Designing a minibinder against methylated-DNA--[protein]-cysteine S-methyltransferase

The site on methylated-DNA--[protein]-cysteine S-methyltransferase posed a problem of mixed chemistry. Its helices and loops were rich in alanine, which offers a partner little more than a methyl group, while leucine, valine and proline lay alongside charged lysine and glutamate. A binder had to cover this nonpolar surface while accommodating the charges.

Target sequence: MSLTASTIDTPVGPFTAIAENDVLVSAGFRATPAEQREQLDPRRRSMPMTVVDDLGPITTALRGYFAGDVTALDTIEVDQPGGAFRTAAWKAMRAVPPGETITYGELAALAGTPGAGQAAGTACSQNRIALVVPCHRIVRTGGGLGGYFYGLDMKRRLLAHERGEGELA

Starting binder, 63 residues: MQLEYFRQLTPDQLRRFARVAGEPPGHSLAEAAEQIARFWRRAGPEFAPLADAFDELAEELRR

A model of the two together, with the target as the first chain:
């Protein structure tokens, strides 16, 4: 019953992933495992954590994504506990293909609560597993980006990368 | 769960979501809704009410 964590260098800065038994439970554009620990769900915050050089298939997939294999993350198993709507919304986010977007209203409808665009926005802001649970693919009606925990420049760069249109660095 | 709210999804959005759920193109709208329902059933038993809602949408699309 322990966590493992690894930080990789990416063209947009360090990225830290935390896993339990080969399941990704937190990830973000953070420089250290200690910082990323703050994004763990409450059940995991007190668990022992070992820093390792590599999380095997998880870090292989992450490196593949940044190298241009934008579907590499699809195989990563995740566990992100939450209420019924948020867990559905996070699951539905993973259905949005790289380089594509849906609106907050569309996410809410797909996750079973049509008309709840604000709740969909909250699901995005509460996402503990950046990139792999792709809240950067959720945007406003009319084309505006909305928000992103790591800033709108990062959101824009990730979408362009997934479309083959931009340099991450 | 109110079926009329799912009508906010356009036919193109519904087909796009069904493709993400793993089905090849060319399926009817009813089949697209059924594939989203299967996506939710595969996602886990806690999502069964969602799967049921999309099956109901599929039935409506067949009428």

No affinity was measured, and every structure and binding outcome described here is a computed prediction. Each variant was made from the working design, meaning the best one so far, and compared with it. All substitutions were in the binder, and target residues are always identified as such.

The first variant combined F to Y at position 39, in helix 3, with F to M at position 47, in a loop. F39 had rested against target K91 and A95, and F47 against target T87 and A88. Predicted affinity fell. Y39 stayed on target A95, and both it and the backbone of A43 hydrogen-bonded to target K91, while M47 touched target T87, A88 and K91. The new bonds may not have repaid the altered aromatic packing, but neither substitution could be singled out.

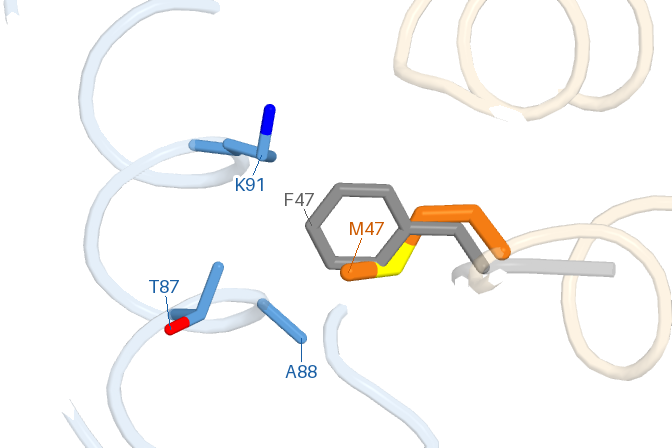
F to M at position 47 beside target T87, A88 and K91, with the old side chain gray, the new one orange and target residues blue. Dashes in these pictures mark polar contacts in a single prediction; the description keeps to bonds found in a majority of the models.

F to Y at position 47 added a hydroxyl to the ring that lay on target T87 and A88. Predicted affinity was about the same, and the starting design stayed in place. Y47 packed only against target A88, which suggested that an aromatic residue here could give up the threonine contact at little cost.

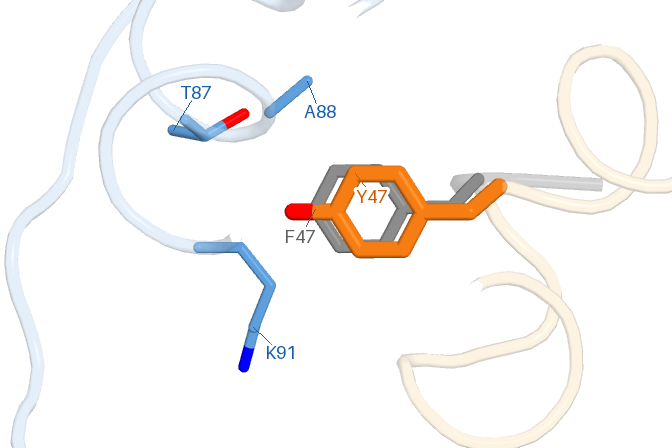
F to Y at position 47, with target T87, A88 and K91.

In helix 4, F to I at position 54 replaced a ring that only grazed target A109 and L110. The substitution was expected to hurt binding, and the variant could not be placed reliably on the target. Such light contacts did not explain the loss. The ring may have supported the binder's own helical packing in a way that the smaller, branched isoleucine could not.

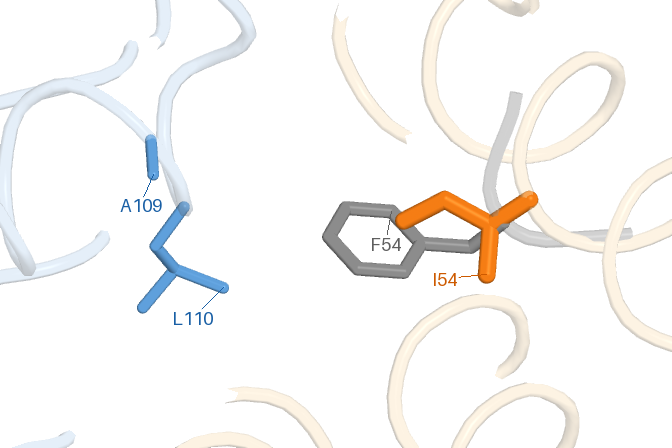
F to I at position 54, with target A109 and L110.

F to K at position 6, in helix 1, put a charge where a ring had brushed target A109, G112 and P114. This made little difference to predicted affinity and was not kept. K6 formed no lasting target contact, so the original ring probably contributed little there.

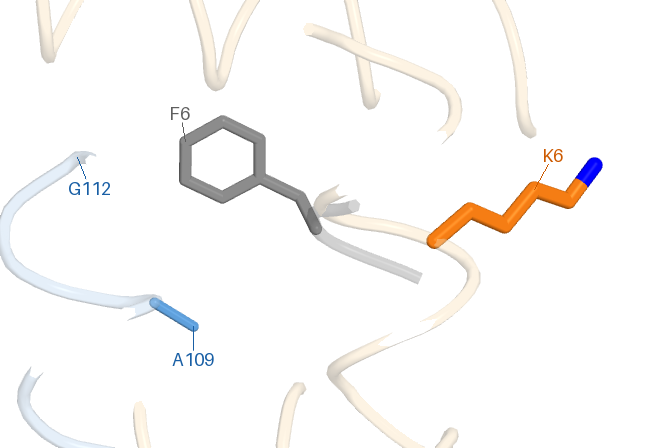
F to K at position 6, near target A109 and G112.

L to F at position 50 enlarged a helix 4 side chain that sat on target A111. Predicted affinity dropped, although F50 kept that contact and also reached target A88 and G112. A rigid ring may have fitted less comfortably than leucine against these small residues, even while touching more of them.

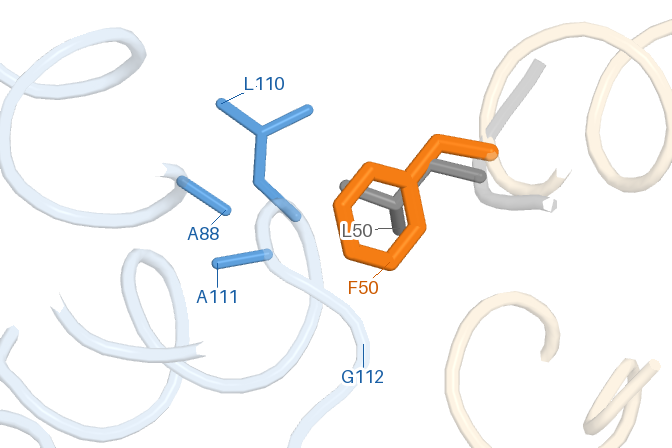
L to F at position 50, among target A88, L110, A111 and G112.

The next variant paired F to L at position 17, in helix 2, with F to T at position 39. F17 had covered target E106 and L110, and F39 target K91 and A95. Together they were expected to hurt, and no dependable model of the complex emerged. Removing two broad rings probably cost nonpolar packing, though the share of each was unknown.

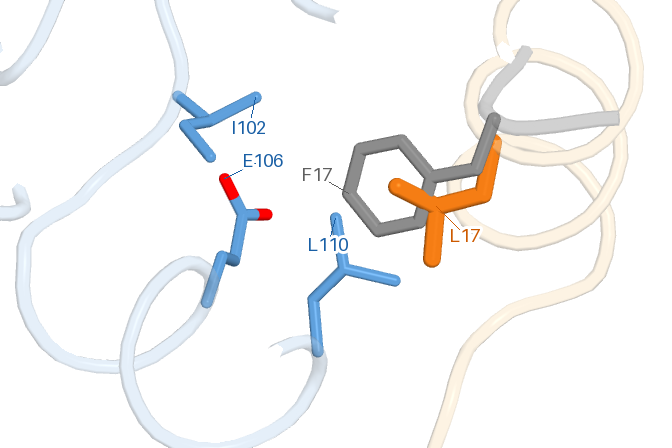
F to L at position 17, with the variant overlaid on the earlier design's pose beside target I102, E106 and L110.

Q to L at position 2, in helix 1, came with A to S at position 43, in helix 3. Q2 had no stable target contact, whereas A43 leaned on target K91. Predicted affinity rose, and this variant became the working design. L2 now lay against target G112, and S43 kept the contact with target K91. The added nonpolar contact was a plausible cause, but neither substitution was tested alone.

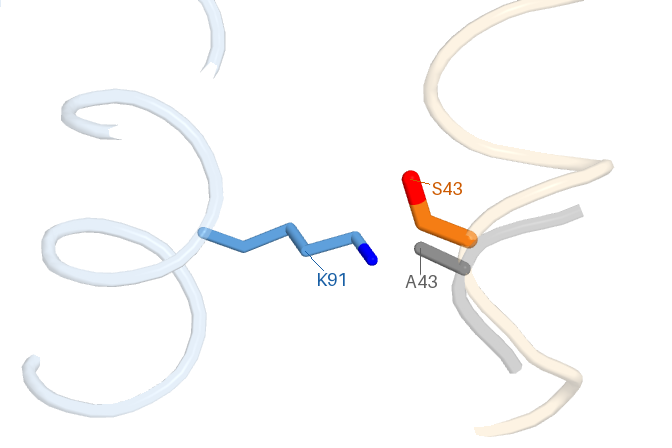
A to S at position 43, next to target K91.

L to F at position 9 altered a loop residue that just reached target A109. The result was a fall in predicted affinity. F9 packed against target A109 and P114, and F39 gained target A92. These added contacts did not account for the outcome, which might have reflected strain in the loop.

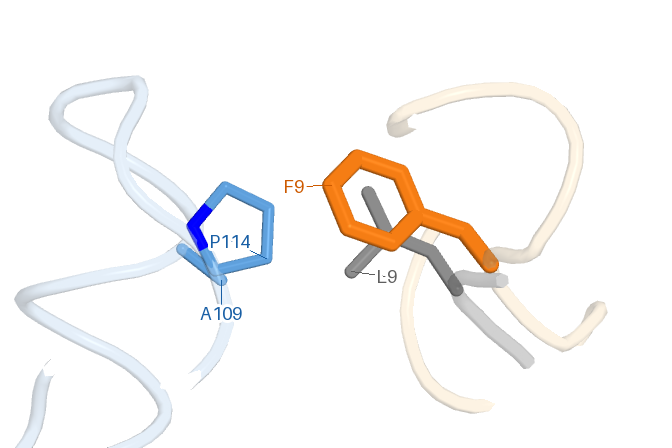
L to F at position 9, with target A109 and P114.

Y to L at position 5 removed a helix 1 ring that rested on target P114. Predicted affinity fell. L5 still touched the proline, but R16 lost a hydrogen bond to the backbone of target T101. Aromatic faces pack well against proline, and leucine may have held this part of the binder less precisely.

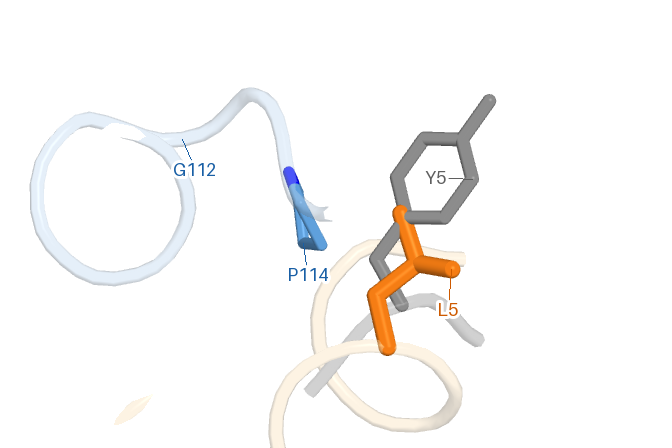
Y to L at position 5, with target G112 and P114.

A to L at position 32 enlarged a helix 3 residue that had no persistent contact with the target. Predicted affinity rose sharply, and the substitution joined the working design. L32 did not engage the target either, but contacts shifted elsewhere. L2 moved from target G112 to target P114, Y5 gained target A109, and Q13 hydrogen-bonded to target E106. Meanwhile F6 left target G112, and R16 lost its bond to the backbone of target T101. Leucine probably acted indirectly, perhaps by filling space within the binder and adjusting how its helices met the site.

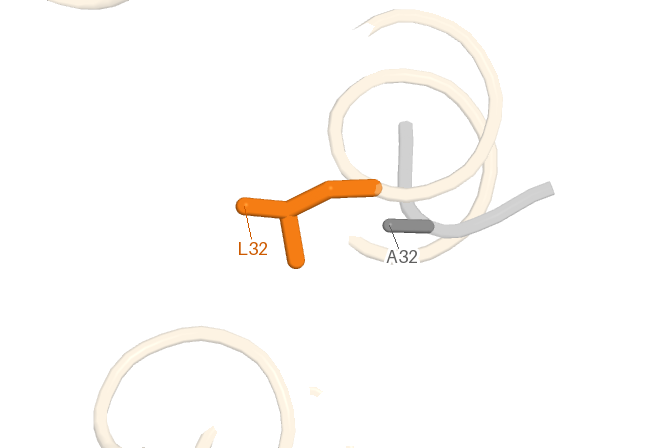
A to L at position 32, with no target residue close enough to be drawn.

R to M at position 19, in helix 2, was combined with F to Y at position 54. R19 had touched target P97 and formed a salt bridge with target E100, while F54 by now packed against target L110. Predicted affinity held roughly steady, and neither substitution was carried forward. M19 lay against both of arginine's partners without the salt bridge. Y54 kept target L110 and hydrogen-bonded to the backbone of target A109, and R16 and F17 gained some packing. Both substitutions may have been tolerated, or a gain may have offset a loss.

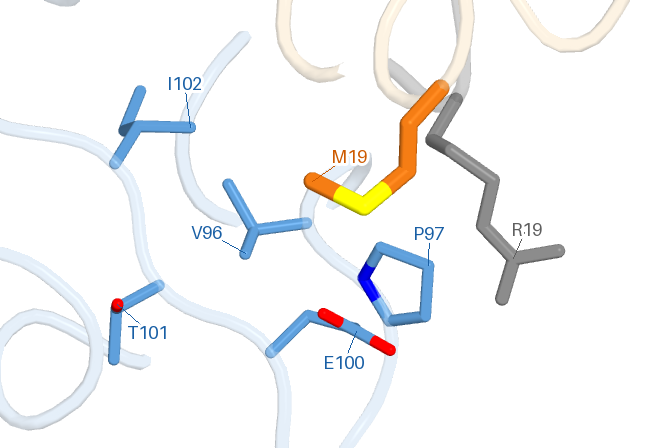
R to M at position 19, with target residues including P97 and E100.

R to N at position 16 shortened a helix 2 residue that lay on target I102 and formed a salt bridge with target E106. With predicted affinity essentially unchanged, the working design kept its arginine. N16 touched both partners and hydrogen-bonded to target E106, while Q13 traded its own bond to that glutamate for packing. A neutral hydrogen bond donor could apparently stand in for the charge.

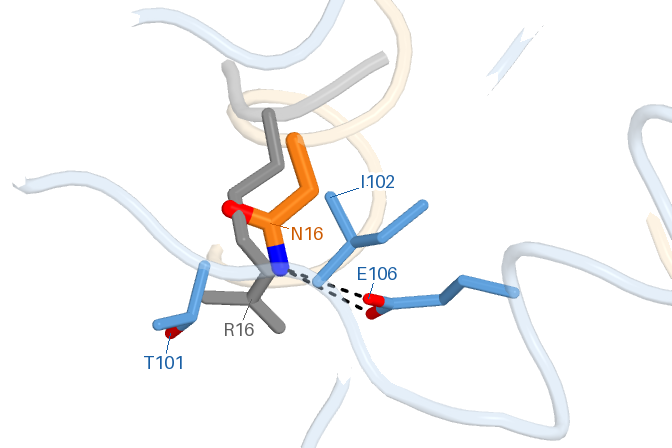
R to N at position 16, with target T101, I102 and E106.

L to V at position 2 and F to V at position 54 shrank the side chains that met target P114 and L110, respectively. The pair was expected to hurt greatly. V2 only skimmed target G112, and V54 had no regular target contact. Although V20 gained target A95, R19 came away from target P97 and I36 from target L110. Valine was probably too short at one or both positions.

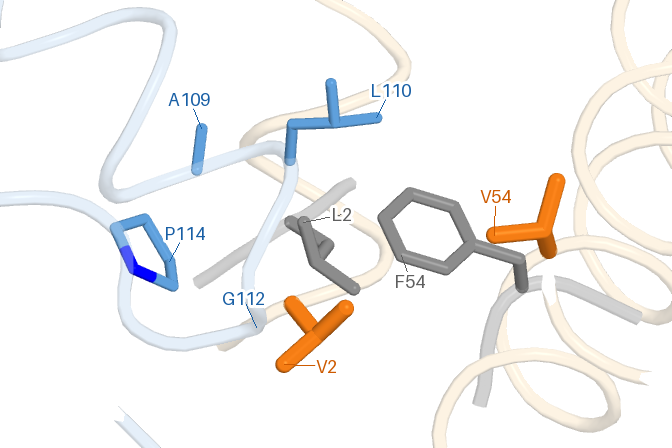
L to V at position 2 and F to V at position 54, with target A109, L110, G112 and P114.

Another variant joined Q to R at position 13, in helix 2, with F to H at position 54. Q13 had hydrogen-bonded to target E106, and F54 had rested on target L110. Predicted affinity fell. R13 made a salt bridge with the glutamate, but H54 scarcely reached target A109 and L110, and R19 lost target P97. The smaller, more polar ring may have cost more than the salt bridge supplied, though the two effects were not separated.

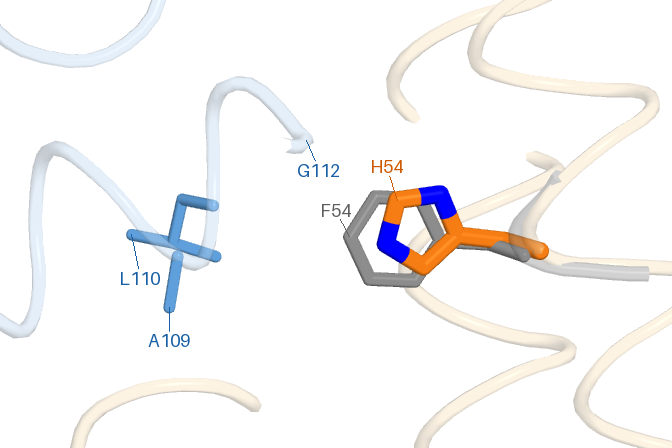
F to H at position 54, with target A109, L110 and G112.

V to Y at position 20 placed a large ring in helix 2, where valine had nestled against target V96 and L110. Predicted affinity fell steeply. Y20 kept both contacts and added target A95. However, L2 slipped from target P114 back to target G112, Y5 lost target A109, and Q13 lost its bond to target E106. The bulk seemed to shift the binder, undoing contacts that had arrived with L32.

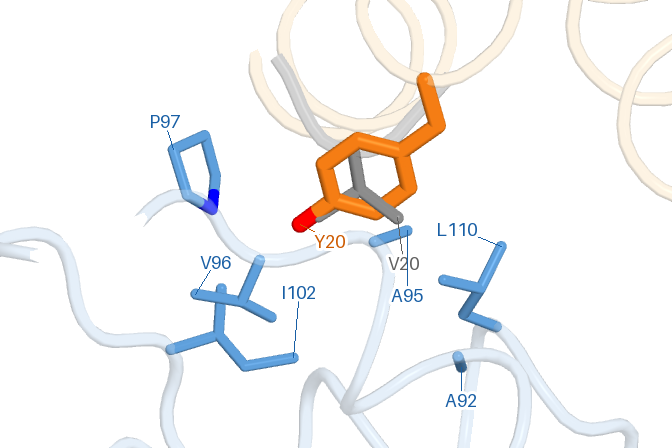
V to Y at position 20, with target residues including A95, V96 and L110.

Y to G at position 5 was tried with R to E at position 16. Y5 had covered target A109 and P114, and R16 had engaged target I102 and E106. A large fall in predicted affinity followed. G5 hardly touched the proline, E16 retained only target I102, and Q13 no longer bonded to target E106. Repulsion between the glutamates, loss of the ring and a helix loosened by glycine could all have contributed.

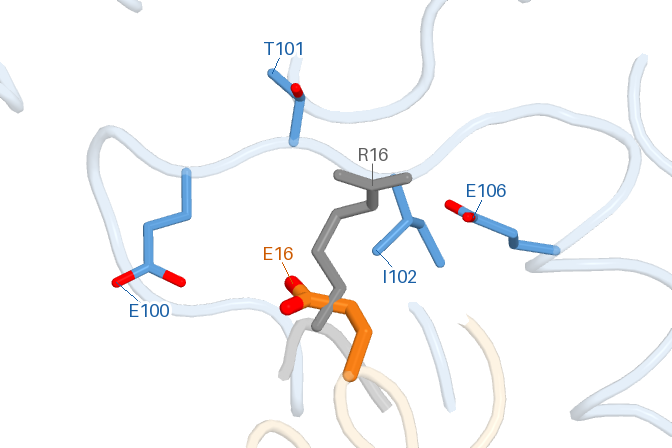
R to E at position 16, with target E100, T101, I102 and E106.

F to R at position 47 and F to L at position 54 replaced two rings, the first lying across target T87, A88 and K91 and the second on target L110. This was expected to hurt severely, and the binder's placement became uncertain. Arginine near the target's lysine may have been unfavorable, and leucine may have lacked the shape needed at position 54.

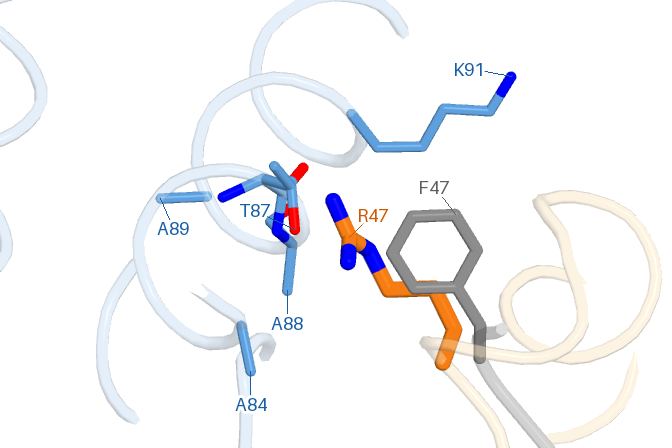
F to R at position 47, with the variant overlaid on the earlier design's pose near target T87, A88 and K91.

R to M at position 16 put a nonpolar chain in place of the arginine that touched target I102 and paired with target E106. Predicted affinity fell by a wide margin. M16 kept the isoleucine contact but not the salt bridge, and L2, Y5 and V20 lost target P114, A109 and L110, respectively. Since asparagine had been tolerated, the likely problem was the loss of a polar partner for the glutamate, more than the loss of charge itself.

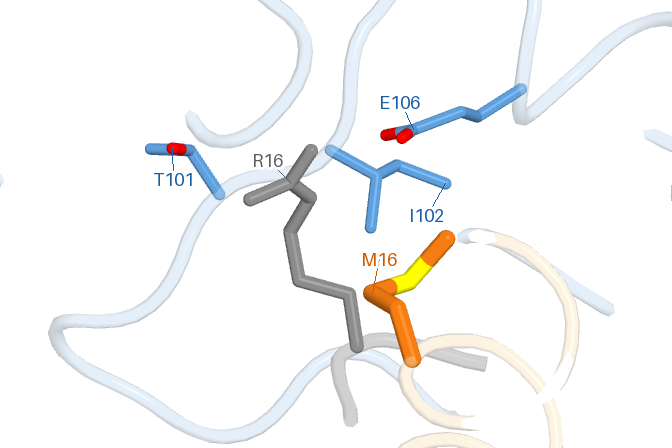
R to M at position 16, with target T101, I102 and E106.

R to F at position 19 accompanied F to M at position 54. R19 had met target P97 and E100, and F54 target L110. The combination was expected to hurt substantially, and it gave no trustworthy pose from which to read contacts. The salt bridge at position 19 had been lost before without a net penalty, which cast suspicion on the missing ring at position 54 or the new one at position 19.

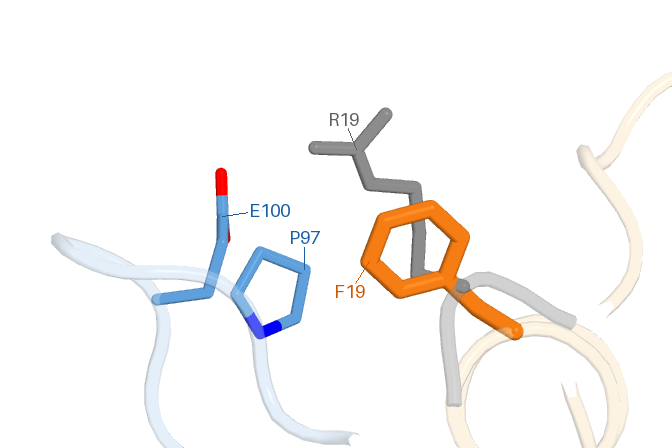
R to F at position 19, with target P97 and E100.

The best design overall carried Q to L at position 2, A to L at position 32 and A to S at position 43. Its predicted affinity was far above that of the start, and its interface was modelled with confidence.

Final sequence: MLLEYFRQLTPDQLRRFARVAGEPPGHSLAELAEQIARFWRRSGPEFAPLADAFDELAEELRR

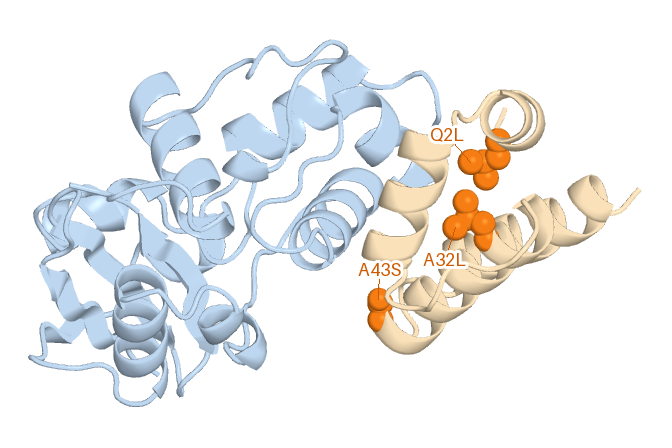
The whole final complex, with the target pale blue, the binder pale orange and the side chains that differ from the start shown as orange spheres.

For this target, the predictions favored aromatic side chains spread over the alanine-rich helices. F39, W40 and F47 covered the target stretch from T87 to A95, with S43 beside target K91, while F17, V20, I36, W40 and F54 gathered around target L110. W40 also hydrogen-bonded to that leucine's backbone, though neither W40 nor I36 was varied. Position 47 accepted tyrosine. At position 54, only the variant with tyrosine matched phenylalanine, although most replacements there came with a second substitution. Target P114 was best served by a ring at position 5, with L2 alongside.

Among the polar contacts, the predictions favored a hydrogen bond donor at position 16, either arginine or asparagine, facing target E106. Q13 bonded to the same glutamate, and the salt bridge from R19 to target E100 appeared replaceable. Away from the interface, leucine was strongly preferred to alanine at position 32. The predictions argued against a nonpolar and probably an acidic residue at position 16, against removing well-packed rings, and against putting rings in place of the aliphatic residues at positions 9, 20 and 50, where extra contacts came with lower predicted affinity.